The target was a tetratricopeptide (TPR) repeat protein from Runella defluvii.

Target sequence: MNYQEQLRIFKEIYESSPENLSYKNGLAISLARLGTFYLKQNQIGEALTHFLESRTLFAELWQATQGQIVQFTYYFAMNTHDVTRIVKFLIENNQYPPEQAPAIKEAIKAMRQEGHAALHPLAEAGVLQENQKWLLAELGDEAWYGF

Starting minibinder sequence: SSLSLAEVLLPLVEQAKEFERRLRDDDSYDSKDFRKALALFTKEMLENHDDMYADPDDDDDDDEEREEEEE

The two are predicted to dock like this:
């Protein structure tokens, strides 16, 4: 599958009607799939870029639906997981601007707290599937910040 | 705000992309240990991904070729 051509098509569709939630969802998924493709190709910076763009769109979807659409909330949290895991990996492997590391660490902490807070009401309402609960636990893991 | 978060992470993204460029373009740069670490990280990070995000073609035939080393 040509993920770059797919992204280009979804972007054109999205730009024709940016308020269409279905088109925004299609673009957000396409960006996330391209992010995983770049990660597997050892292009971690391109992966990070695409996950961040996907997260932005899923945040808009999450907010536009007031957290009531499980898929949008879950993928916002999944992109948060992906971004913050990539950032931590880059820090641990000395691929970061050293003077900005404290600000970067605080930013990913805030991101993970936001993703956890987005999922928590769904767990309380009993609407997370069993295979989705791992993400809530992962984003709430306080040991993660010990790096 | 998400814009503020993006501004904080932008230098990291730019440094990561410059590092990728060096990995591709600079033959004198030894990247073997980093590529191994990245491959293990990629496998671990994607382990629990929803099928909607996962590349559906990754799971079909990989195990047959690398089964002995991945188990």
């Amino acid at each position: 599958m040509n993920y770059q051509e797919q992204l280009r098509i979804f972007k054109e569709i999205y730009e024709s009607s940016p308020e269409n939630l279905s088109y925004k969802n299609g673009l957000a998924i396409s960006l996330a799939r391209l992010g995983t493709f770049y990660l597997k190709q050892n292009q971690i910076g391109e992966a990070l870029t695409h996950f961040l763009e996907s997260r932005t769109l899923f945040a808009e979807l999450w907010q536009a639906t007031q957290g009531q659409i499980v898929q949008f909330t879950y993928y916002f949290a999944m992109n948060t997981h992906d971004v913050t895991r990539i950032v931590k990996f880059l820090i641990e492997n000395n691929q970061y601007p050293p003077e900005q590391a404290p600000a970067i660490k605080e930013a990913i902490k805030a991101m993970r707290q936001e993703g956890h807070a987005a999922l928590h009401p769904l767990a309380e309402a009993g609407v997370l599937q069993e295979n989705q609960k791992w993400l809530l636990a992962e984003l709430g893991d306080e040991a993660w910040y010990g790096f | 705000s998400s814009l503020s978060l993006a501004e904080v992470l932008l230098p990291l993204v730019e440094q990561a992309k410059e590092f990728e460029r060096r990995l591709r373009d600079d033959d004198s740069y030894d990247s073997k240990d980093f590529r191994k670490a990245l491959a293990l990280f990629t496998k671990e990070m994607l382990e629990n991904h929803d099928d909607m995000y996962a590349d559906p073609d990754d799971d079909d035939d990989d195990d047959e070729e690398r089964e002995e080393e991945e188990e």

Nothing here was measured, and all structures and binding outcomes are computed predictions.

Round 1 tried E20P+D50T. In the binder's first helix, E20 touched target Q43 and hydrogen-bonded to the backbone of target I44 and G45, while loop residue D50 had no lasting contact. Checked in silico, the pair looked like a wash, so the starting design remained the baseline. P20 only grazed Q43, and T50 found no partner. Binder F19 gained contacts with target I44 and L90, perhaps offsetting the lost hydrogen bonds.

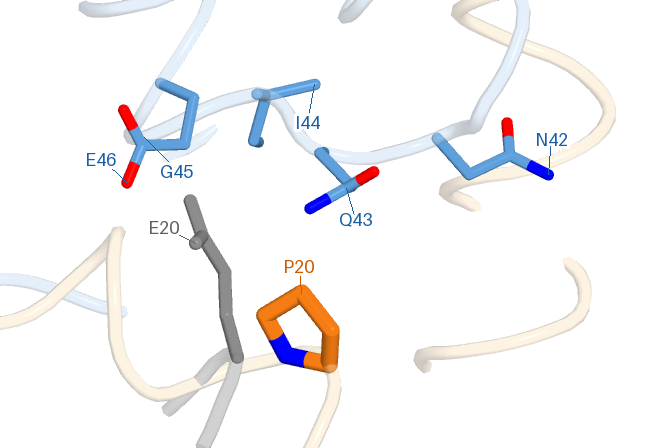
E20P is shown near target Q43, I44 and G45, with the old side chain gray, the new one orange and target residues blue. In every panel, a dashed line is a polar contact in that particular model; the description keeps to bonds found in a majority of the models.

Round 2 made L12R+D58Y. Binder L12, in the first helix, lay against target V87, L90, Y96, P97 and I104, whereas D58 had no stable partner. With these substitutions, the binder was predicted to hold the target less firmly. R12 kept only Y96 and I104, and Y58 stayed unengaged. The likeliest cost was placing a charge in a hydrophobic patch that leucine fitted well.

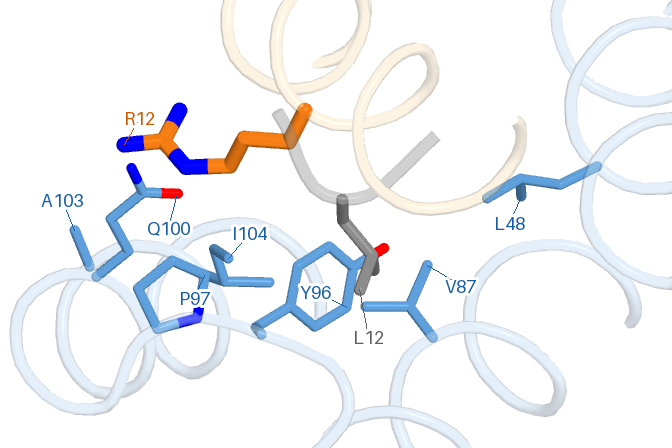
L12R is shown among target V87, Y96, P97 and I104.

Round 3 combined L38V+M52L. In the binder's second helix, L38 touched target N42, I44 and F89, and loop residue M52 rested on target Y75. For this variant, the predicted strength of binding persisted, and the baseline stood. The shorter V38 lost I44, but binder F41 picked it up. Binder L52 kept Y75 and added a backbone hydrogen bond to target R33, so losses and gains may have balanced.

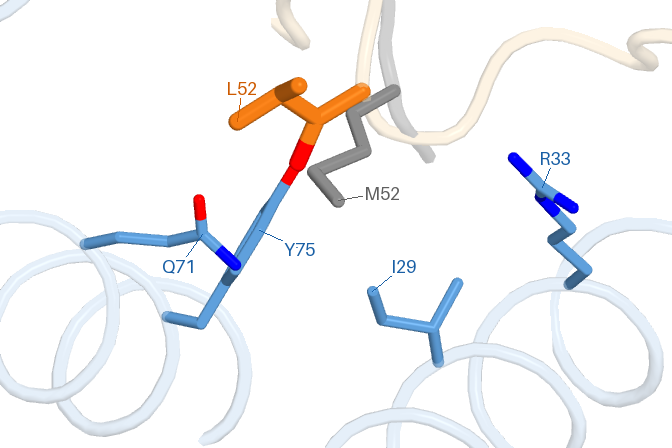
M52L is shown near target R33 and Y75.

Round 4 tested K17A+Y53P. Binder K17, in the first helix, touched target G45, formed a salt bridge with target E46 and hydrogen-bonded to target T49. Loop residue Y53 lay against target A32, Y75 and M78 and hydrogen-bonded to N79. In silico, this looked like a downgrade. A17 lost all of lysine's contacts, P53 touched only target Y74 and Y75, and the binder shifted position. Either the missing charge or proline's backbone constraint could have been responsible.

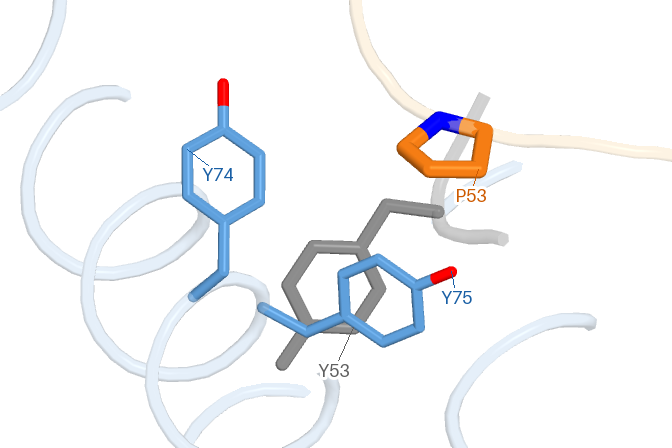
Y53P is shown beside target Y74 and Y75, with the old binder overlaid on the new pose.

Round 5 revisited two positions with K17N+M52V, replacing the binder lysine that reached target E46 and T49 and the methionine on target Y75. The modelled binder held the target less firmly. V52 still touched Y75, but N17 made no lasting contact. Asparagine is polar but short and uncharged, which suggested that this site needed lysine's reach or charge.

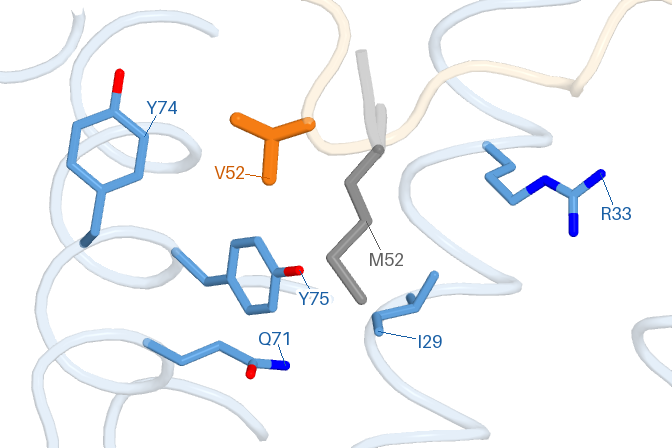
M52V is shown near target I29, Y74 and Y75.

Round 6 introduced L38Y+F41Y in the second helix. Binder L38 touched target N42, I44 and F89, and binder F41 sat against target L39, R85, I86 and F89. The predicted strength of binding shrank sharply. Y38 kept leucine's partners, whereas Y41 lost L39 and I86. A hydroxyl is costly to bury among hydrocarbon side chains without a hydrogen-bond partner, making F41Y the stronger suspect, though it was not tested alone.

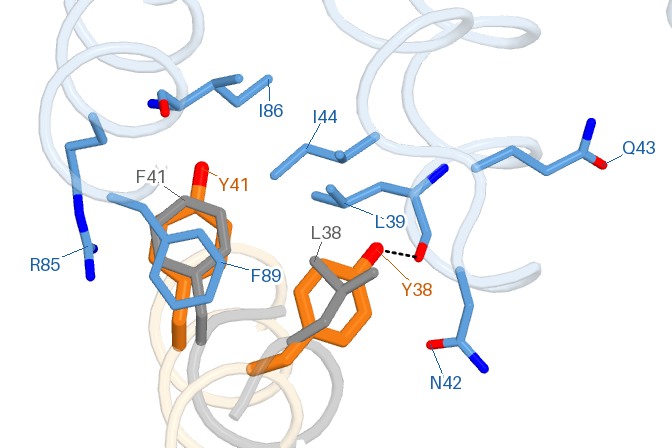
L38Y+F41Y is shown near target L39, I44, I86 and F89.

Round 7 tried L46F+D58E. Binder L46, at the end of the second helix, touched target T36 and K40, while D58 had no partner. Computationally, this was a wash, and neither substitution was kept. F46 retained T36 and traded K40 for target L39 and F51, and E58 remained free. The site apparently had room for a ring without rewarding it.

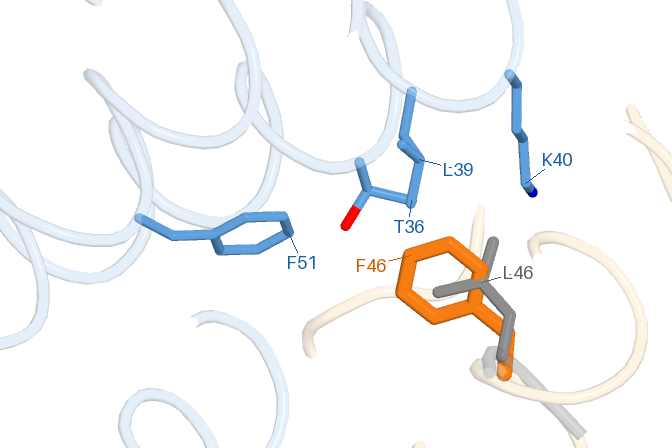
L46F is shown among target T36, L39, K40 and F51.

Round 8 altered the binder's loop with D50V+Y53A. D50 had no lasting contact, while Y53 engaged target A32, Y75, M78 and N79. In the model, the binder held the target just as firmly, leaving the baseline in place. V50 reached target N131, and A53 merely brushed target R33 and Y75. Tyrosine thus seemed dispensable despite its many partners, although the new contacts may have compensated.

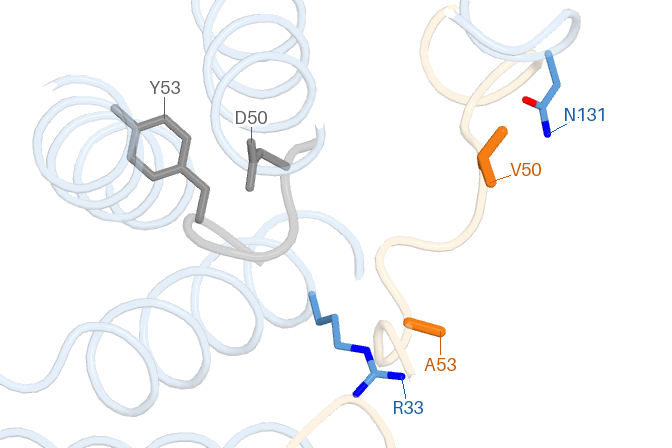
D50V+Y53A is shown near target R33 and N131, with the old binder overlaid on the new pose.

Round 9 made L5D+A16V in the first helix, where binder L5 touched target M111 and binder A16 touched target L90. The predicted strength of binding grew, and this variant became the baseline. D5 touched target A107 and M111, and V16 kept L90. Binder S2 gained hydrogen bonds to target R55 and E114, and binder L9 reached M111. Aspartate can stabilize the start of a helix, and valine offers more hydrophobic surface than alanine, so either could have helped.

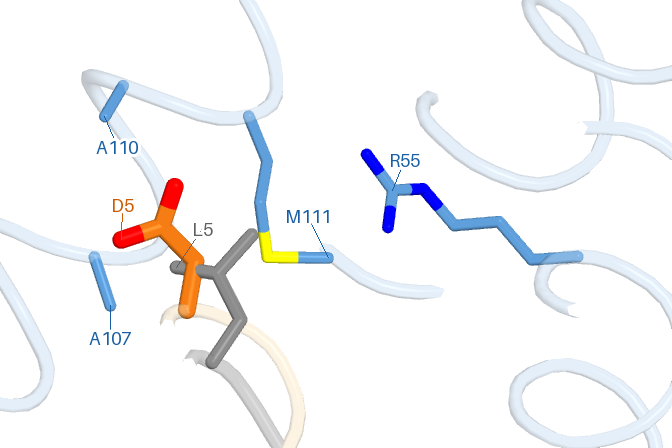
L5D is shown near target R55, A107 and M111.

Round 10 applied L10F+K17A to that baseline. Binder L10 had no stable contact, while K17 still engaged target G45, E46 and T49. Checked in silico, the pair looked like a downgrade. Neither new side chain engaged the target, and binder S2 lost its hydrogen bond to target R55. Removing K17 had now accompanied a decline alongside different partner substitutions, strengthening the case for its salt bridge and hydrogen bond.

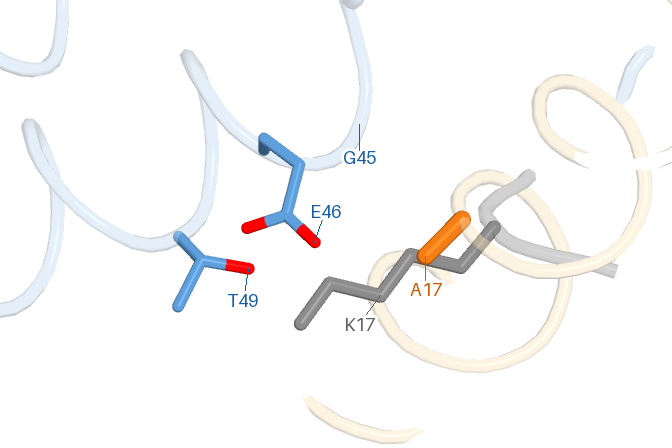
K17A is shown near target G45, E46 and T49.

Round 11 tested L9M+P11M in the first helix. Binder L9 now lay against target V87, I104, I108 and M111, and P11 touched target Q100. The binder was predicted to hold the target just as firmly, and the baseline stayed. M9 touched target L52 and M111, binder M11 kept Q100, and binder S2 lost its hydrogen bonds. The contacts did not explain why these losses cost so little.

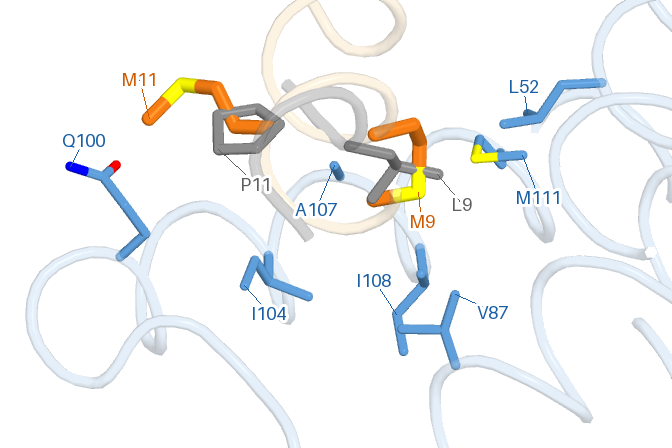
L9M+P11M is shown near target L52, Q100, I104 and M111.

Round 12 combined V13I+T42L. Binder V13, in the first helix, touched target L48, and binder T42, in the second, touched target L39. The computed strength of binding persisted, so neither was adopted. I13 added target G45, and L42 added target N42, both keeping their old partners. These positions seemed to accept extra hydrophobic bulk without profiting from it.

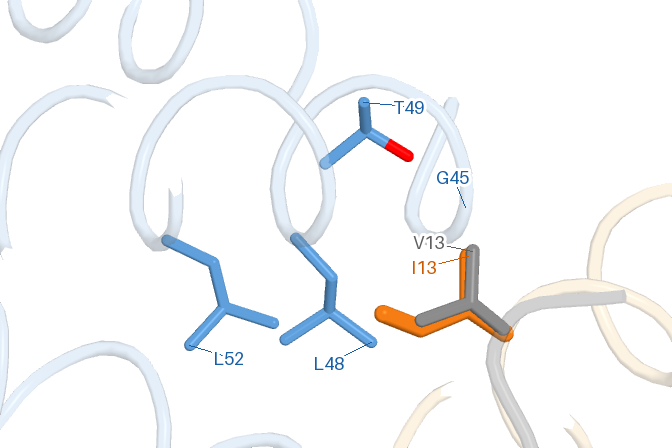
V13I is shown near target G45 and L48.

Round 13 returned to the binder's loop with D50S+Y53F. In this baseline, D50 touched target Y74 and M78, and Y53 engaged target A32, Y75, M78 and N79. In silico, this looked like a wash, and the baseline held. S50 lost its contacts, and F53, lacking the hydroxyl, kept only A32. As in round 8, these loop side chains appeared to contribute little.

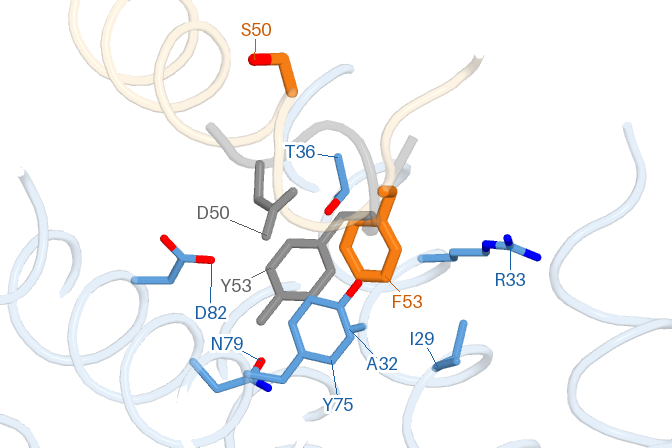
D50S+Y53F is shown near target A32, Y75 and N79.

Round 14 tried V8F+D50A. Binder V8, in the first helix, sat against target A103, I104 and A107, and D50 touched target Y74 and M78. The modelled binder held the target less firmly. F8 lost A107 and A50 had no partner, while binder L9, P11 and L12 also shed contacts. Since other replacements of D50 had been tolerated, the bulky ring probably pushed the helix off a surface better suited to valine.

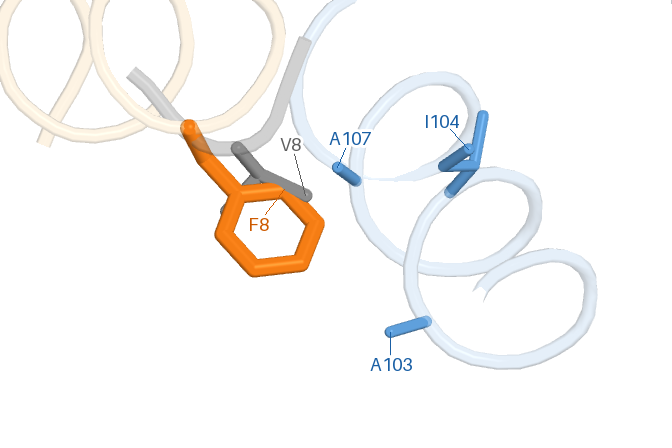
V8F is shown against target A103, I104 and A107.

Round 15 made E20D+L38Y. Binder E20 touched target Q43 and I44 and hydrogen-bonded to the backbone of I44 and G45, while binder L38 touched target N42, I44 and F89. The predicted strength of binding grew, and the variant became the baseline. D20 preserved glutamate's interactions with a shorter, less flexible side chain. Y38 kept leucine's partners and added both packing against target L39 and a hydrogen bond to its backbone. That bond was a plausible source of the gain, though E20D may have contributed, and the result cast further suspicion on F41Y in round 6.

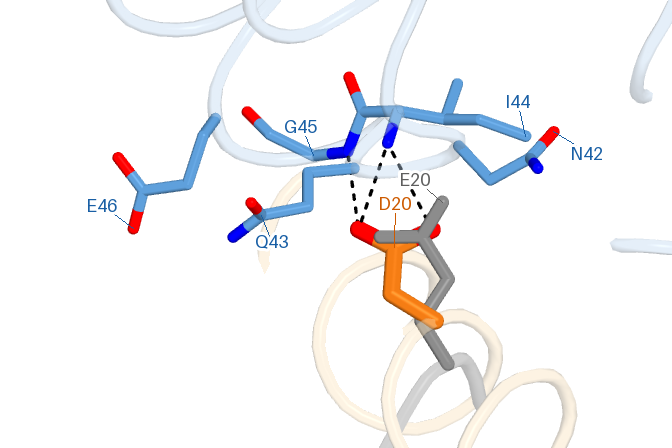
E20D is shown near target Q43, I44 and G45.

Round 16 tested Y38L+T42V. Binder Y38 engaged target L39, N42, I44 and F89, and binder T42 touched L39. Checked in silico, this looked like a major downgrade. L38 lost the packing and hydrogen bond to L39, though V42 still touched that residue. Binder K17 also lost its bonds to target E46 and T49. This supported a role for the tyrosine, but T42V and the disturbance at K17 could have shared the blame.

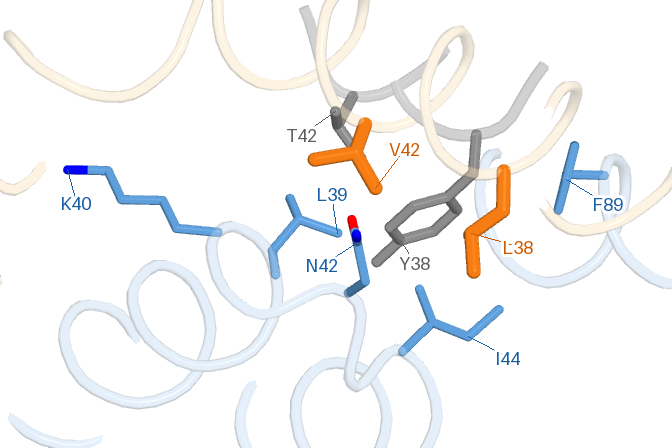
Y38L+T42V is shown near target L39, N42, I44 and F89.

The best design was therefore the round 15 baseline, carrying L5D+A16V+E20D+L38Y. It was predicted to bind far better than the start, with a confidently modelled interface.

Final sequence: SSLSDAEVLLPLVEQVKEFDRRLRDDDSYDSKDFRKAYALFTKEMLENHDDMYADPDDDDDDDEEREEEEE

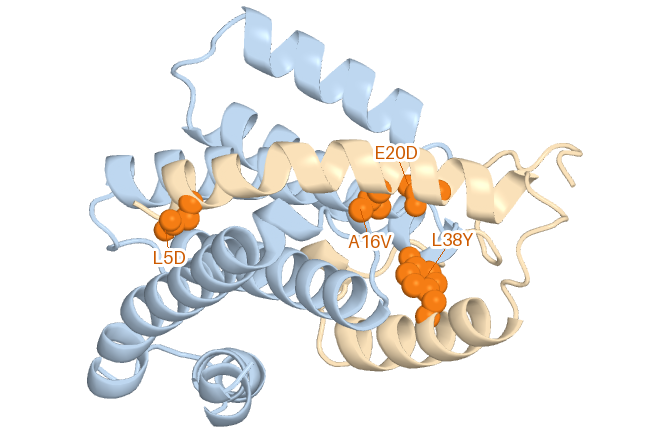
The whole final complex is shown with the target pale blue, the binder pale orange and the side chains that differ from the start as orange spheres.

Overall, the predictions favored closely fitted hydrophobic side chains with a few well-placed polar ones. In the binder's first helix, that meant a compact V8 against target A103, I104 and A107, leucine at 12 against target V87, Y96 and I104, and a long, positive K17 reaching target E46 and T49. D5 and V16 were favored as a pair. In the second helix, the predictions favored F41 against target I86 and F89, and Y38 bonding to the backbone of target L39, an improvement seen together with D20. Binder F34, E44, M45 and H49 also contacted the target but were never varied.

Binder positions 9, 11, 13, 46, 50 and 52 accepted alternatives without a predicted gain, as did 53 with alanine or phenylalanine. The changes to avoid, each inferred from paired substitutions, were a bulky ring at 8, a charge at 12, a short neutral residue at 17, a hydroxyl on the ring at 41, and giving up Y38, particularly alongside T42V.